User: What chemical problem does this site pose? The target is a bacterial CDGSH-type iron-binding zinc finger domain-containing protein, and the binder is an antibody Fv.

Target: MENRIKISDNGPLEVSGEFQLVDSEGNEYTKKAKVYLCRCGLSNKKPFCDGSHKRGGFESSPRASG

Starting antibody: VH: QVQLVQSGAEVKKPGASVKVSCKAFGYTFTNHEIHWVRQAPGQGLEWVGWILPYDGRTNYAQKFQGRVTMTRDTSISTAYMELSRLRSDDTAVYYCARFNKDTTALDIWGQGTMVTVSS VL: DIQMTQSPSSVSASVGDRVTIACRASESIYDFVNWYQQRPGKAPQLLIYAADDLQSGVPSRFSGSGSGTDFTLTINSLQPEDFATYYCQQYLSSPFTFGGGTKLEIK

Expert: The antibody must grip a largely polar surface of loops, strands and helix, replacing the water around charged groups with suitable partners. All structures and outcomes here are computed predictions, and none is a measurement. Numbering is sequential along each chain. Antibody residues are marked heavy or light, and the rest are the target's.

User: What do light E27W, D52Y and S93E do in the first trial?

Expert: Predicted binding is weaker than for the start, which remains the reference, meaning the best design so far. Neither has a reliable pose, so contacts cannot say why.

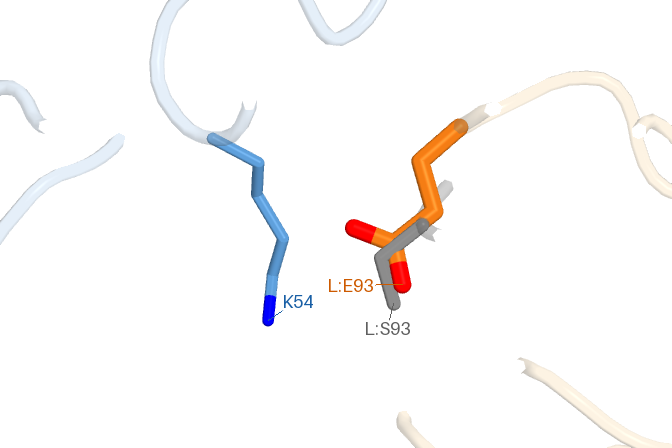
Light S93E near target Lys54, with the old side chain gray, the new one orange and the target's residues blue. The close-ups each come from a single predicted structure, whose polar contacts are dashed; the text counts only contacts that most of the models share.

User: What about light Y30N, D31F and L92E?

Expert: This variant underperforms in silico. Its placement on the target is also uncertain, leaving the cause open.

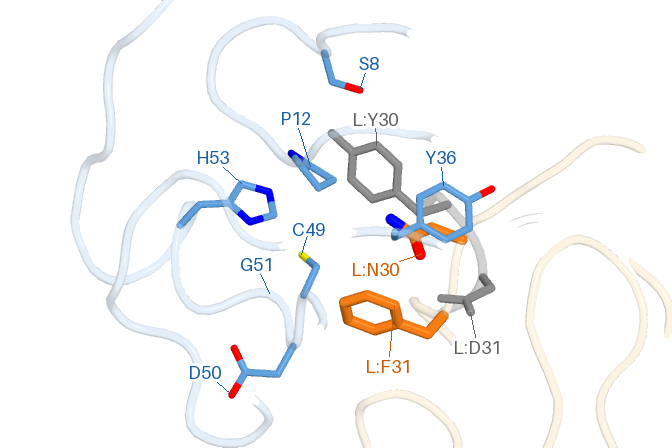
Light Y30N and D31F, with target residues including Pro12, Tyr36 and His53.

User: And light Y30V with D53Q?

Expert: The pair is predicted to diminish binding. It removes an aromatic ring and a negative charge, but there are no dependable contacts to compare.

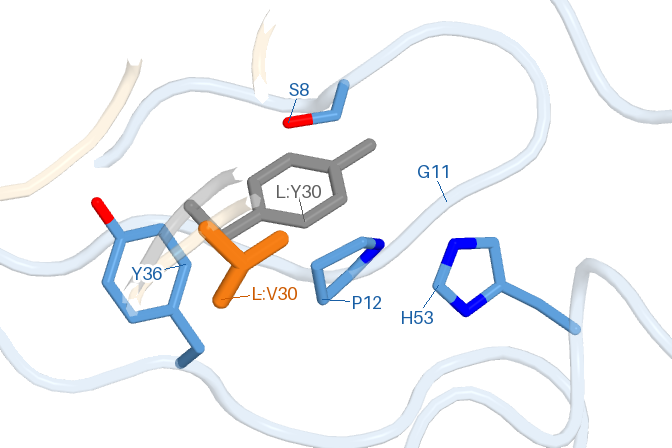
Light Y30V beside target Ser8, Gly11, Pro12, Tyr36 and His53.

User: How do light Y30T and D31I fare?

Expert: The modelled interaction gets weaker. With the pose still unsettled, neither branched side chain can be singled out.

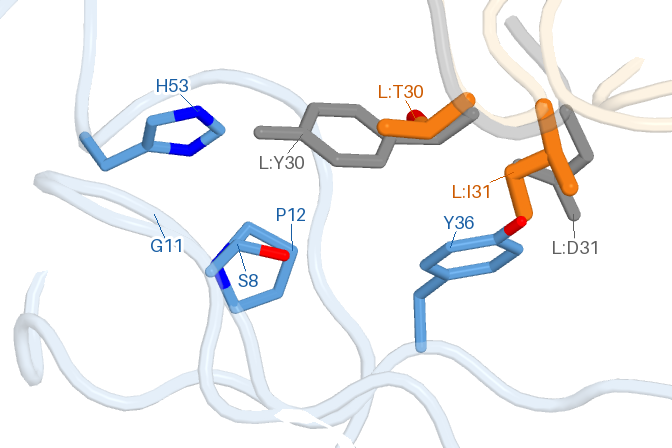
Light Y30T and D31I near target Ser8, Gly11, Pro12, Tyr36 and His53.

User: What happens with light D31S and F32Y?

Expert: Predicted binding is weaker again. Both mutations introduce hydroxyls, but no trustworthy pose shows what they face.

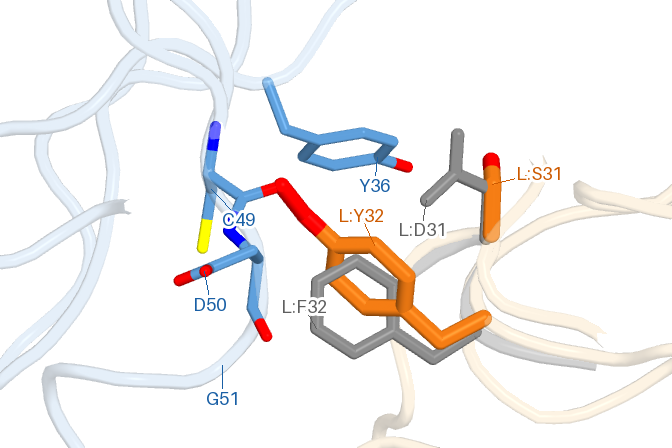
Light F32Y and D31S with target Tyr36, Cys49, Asp50 and Gly51.

User: And heavy D102N with light F32S and L92N?

Expert: The combination underperforms in silico, with no clear binding geometry to explain it. The start is still the reference.

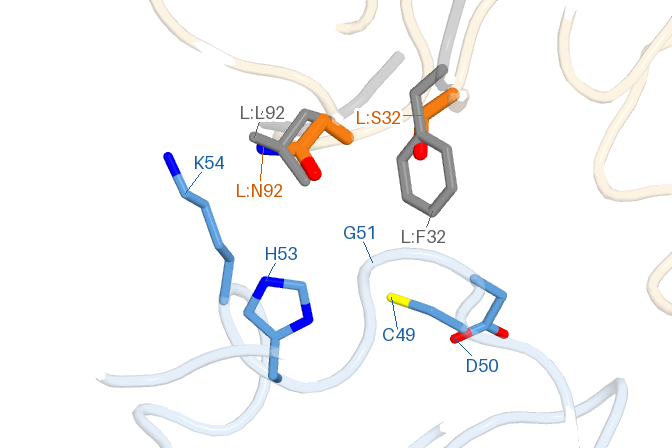
Light L92N and F32S near target Cys49, Asp50, Gly51, His53 and Lys54.

User: What comes of heavy K101L and T104S with light S93D?

Expert: This design outperforms the start in silico and becomes the reference. A credible pose now appears: heavy Ser104 hydrogen-bonds to Lys45, heavy Leu101 grazes that lysine, and light Asp93 rests against Lys54. Removing a positive charge and adding a negative one plausibly suits this lysine-rich surface, though no mutation is isolated.

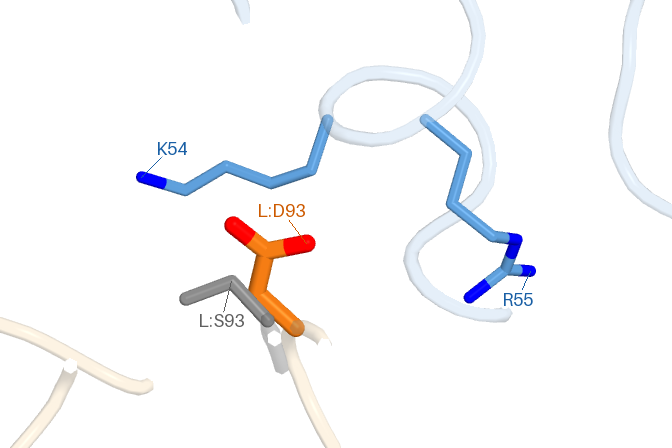
Light S93D beside target Lys54 and Arg55.

User: How about light F32L and D93S?

Expert: Predicted binding is essentially unchanged, so the reference stays. Light Leu32 lies against Cys49 and Asp50 as phenylalanine does, and light Ser93 still meets Lys54. Elsewhere, heavy Ser104 loses its hydrogen bond to Lys45 and light Asp31 its salt bridge to Lys32, while light Ser67 trades a hydrogen bond to Lys34 for packing on Tyr36. Those polar links seem replaceable.

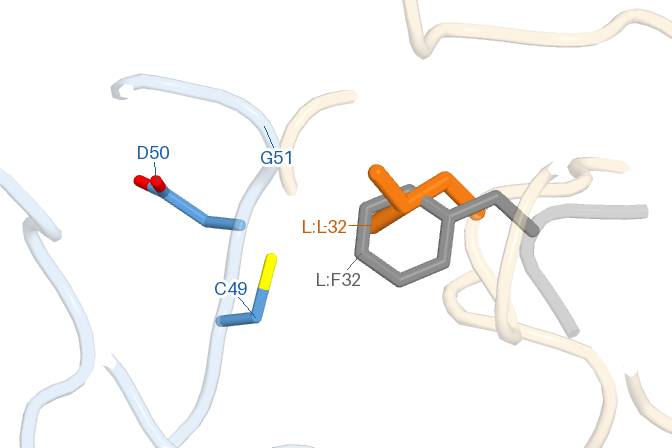
Light F32L with target Cys49, Asp50 and Gly51.

User: What do heavy D102S and light F32N and S94L do?

Expert: The modelled interaction gets stronger, and all three carry forward. Where light Phe32 leans on Cys49 and Asp50, asparagine hydrogen-bonds to the backbone of Gly51, a natural partner for a small amide. Light Leu94 reaches Arg55, whereas serine has no steady contact. Heavy residue 102 only brushes Lys45 either way.

Heavy Leu101 also settles against Asn44, light Ser67 meets Tyr36, and light Tyr91 hydrogen-bonds to Lys45. The polar links lost in the previous trial disappear here too.

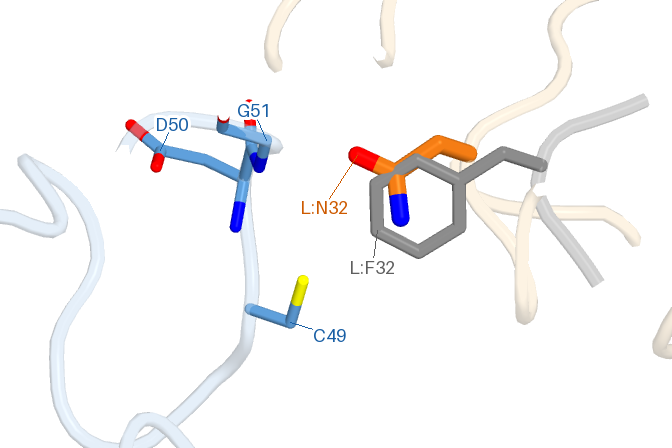
Light F32N beside target Cys49, Asp50 and Gly51.

User: And light N32F with L94G?

Expert: Predicted binding is far weaker, and the reference holds. Light Phe32 covers Cys49, Asp50 and Gly51, but its ring cannot make the amide's hydrogen bond, and light Gly94 has no side chain to lay against Arg55. The newly gained contacts of heavy Leu101, light Ser67 and light Tyr91 also vanish. At least one of the replaced residues probably helps seat the wider interface.

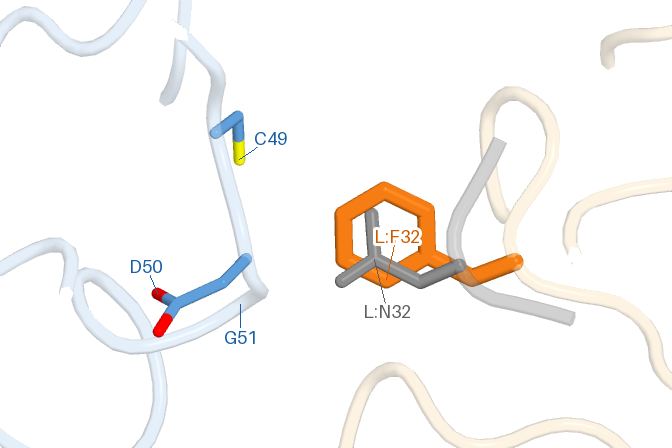
Light N32F near target Cys49, Asp50 and Gly51.

User: What about heavy H32D and L106F?

Expert: They are predicted to boost binding and join the reference. Neither position steadily touches the target before or after. However, heavy Thr103 gains a backbone hydrogen bond to Lys45, heavy Ser104 packs against that lysine, and light Tyr30 reaches Ser8. The effect may be indirect, through loop shape or overall charge.

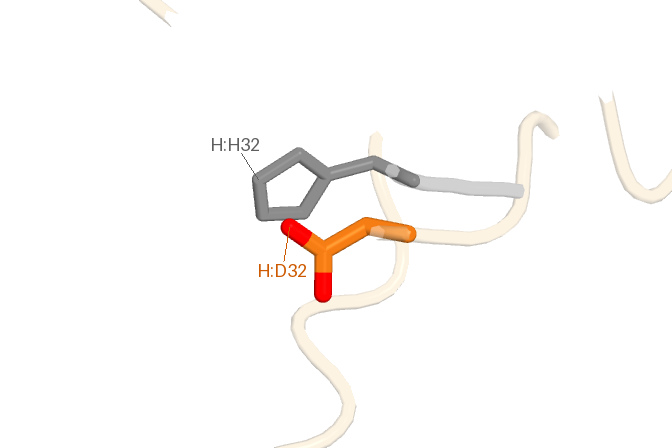
Heavy H32D, with no target residue near enough to draw.

User: How do heavy S102D and light D31N and D93S compare?

Expert: They underperform badly in silico and are dropped. The mutated positions keep their neighbours: heavy 102 skims Asn44 and Lys45, light 31 sits on Tyr36, and light 93 on Lys54. Only the packing of heavy Ser104 against Lys45 is lost, which hardly explains so large a fall. Where the negative charges sit may matter.

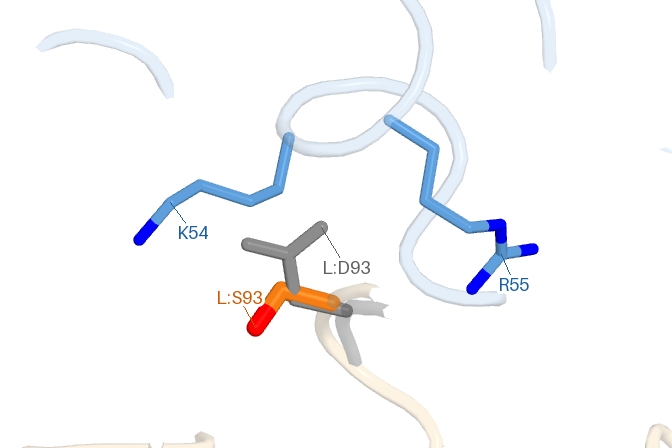
Light D93S with target Lys54 and Arg55.

User: What follows from heavy F99Y and light I29L?

Expert: Predicted binding is stronger, making this the new reference. Neither the old nor the new side chains have a steady target partner, so contacts do not explain the gain.

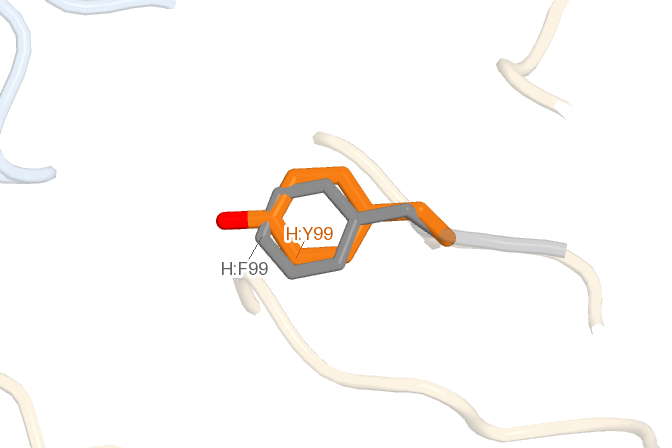
Heavy F99Y, with no target residue within drawing range.

User: And heavy L101S with light Y30Q?

Expert: The modelled interaction gets much weaker, so neither is kept. In the reference, heavy Leu101 touches Asn44 and light Tyr30 nestles among Ser8, Pro12, Tyr36 and His53. The variant has no reliable pose at all, perhaps because the smaller polar side chains cannot replace that packing.

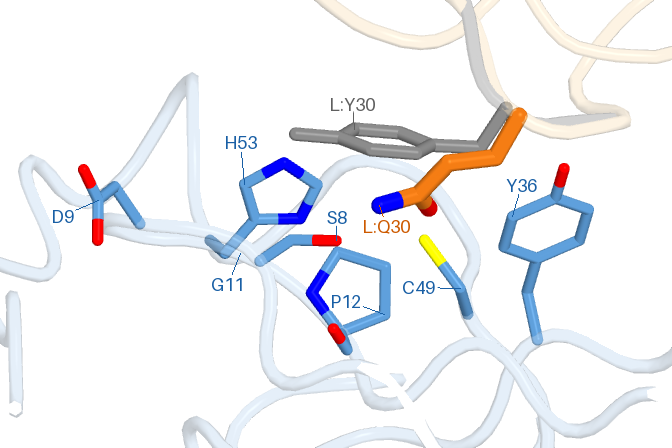
Light Y30Q laid onto the earlier design's pose, with target residues including Ser8, Pro12, Tyr36 and His53.

User: What about light Y30N, Y91G and D93Q?

Expert: These are predicted to diminish binding sharply, leaving the reference in place. The pose again becomes uncertain. Besides the light Tyr30 ring, the variant gives up light Tyr91, which hydrogen-bonds to Lys45 and lies against Asp50, and the charge of light Asp93 beside Lys54. Losing both rings is a plausible cause, but the effects cannot be separated.

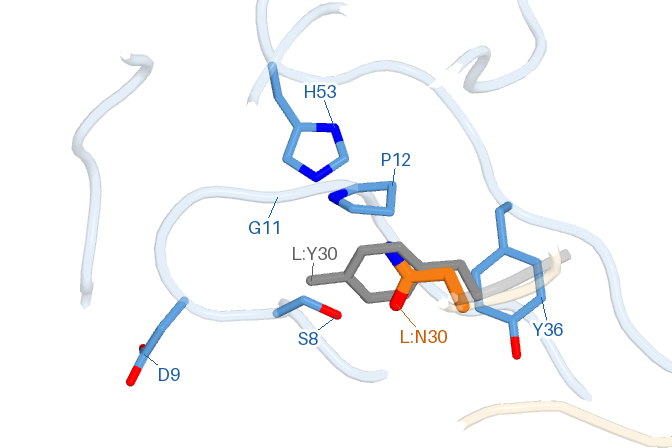
Light Y30N among target residues including Ser8, Pro12, Tyr36 and His53.

User: Which design is best overall?

Expert: It is the reference carrying heavy H32D, F99Y, K101L, D102S, T104S and L106F with light I29L, F32N, S93D and S94L. Its predicted binding is far stronger than the start's, and its interface is modelled with confidence.

Final antibody: VH: QVQLVQSGAEVKKPGASVKVSCKAFGYTFTNDEIHWVRQAPGQGLEWVGWILPYDGRTNYAQKFQGRVTMTRDTSISTAYMELSRLRSDDTAVYYCARYNLSTSAFDIWGQGTMVTVSS VL: DIQMTQSPSSVSASVGDRVTIACRASESLYDNVNWYQQRPGKAPQLLIYAADDLQSGVPSRFSGSGSGTDFTLTINSLQPEDFATYYCQQYLDLPFTFGGGTKLEIK

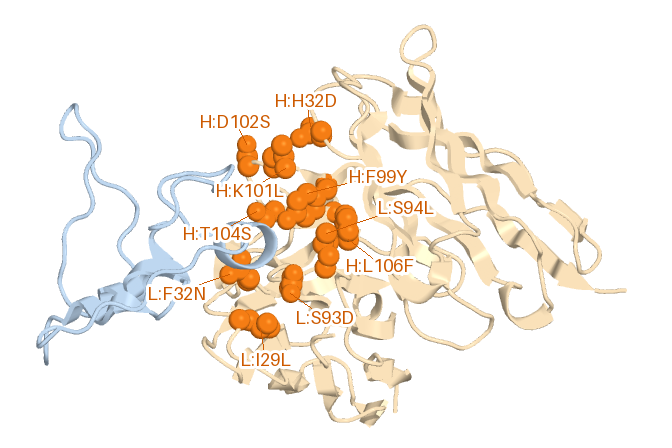
The final complex, with the target pale blue, the antibody pale orange and side chains that differ from the start as orange spheres.

User: So what does this target want from a binder?

Expert: The predictions favor an interface carried mainly by the light chain, with acids facing the target's lysines. Light Glu27 forms a salt bridge with Lys54, light Asp52 and light Asp53 do so with Lys32, and light Asp93 sits beside Lys54.

They also favor an aromatic ring at light 30 against Pro12, Tyr36 and His53, a small amide at light 32 for the Gly51 backbone, and tyrosine at light 91 for Lys45 and Asp50. Leucines at light 92, light 94 and heavy 101 supply packing against Lys54, Arg55 and Asn44 respectively, while light 91 and 92 make backbone hydrogen bonds to Arg55.

Because the mutations come in groups, these preferences are inferences. On that basis, the predictions argue against shrinking light Tyr30 or light Tyr91, stripping away the acids that face lysines, or pairing phenylalanine at light 32 with glycine at light 94.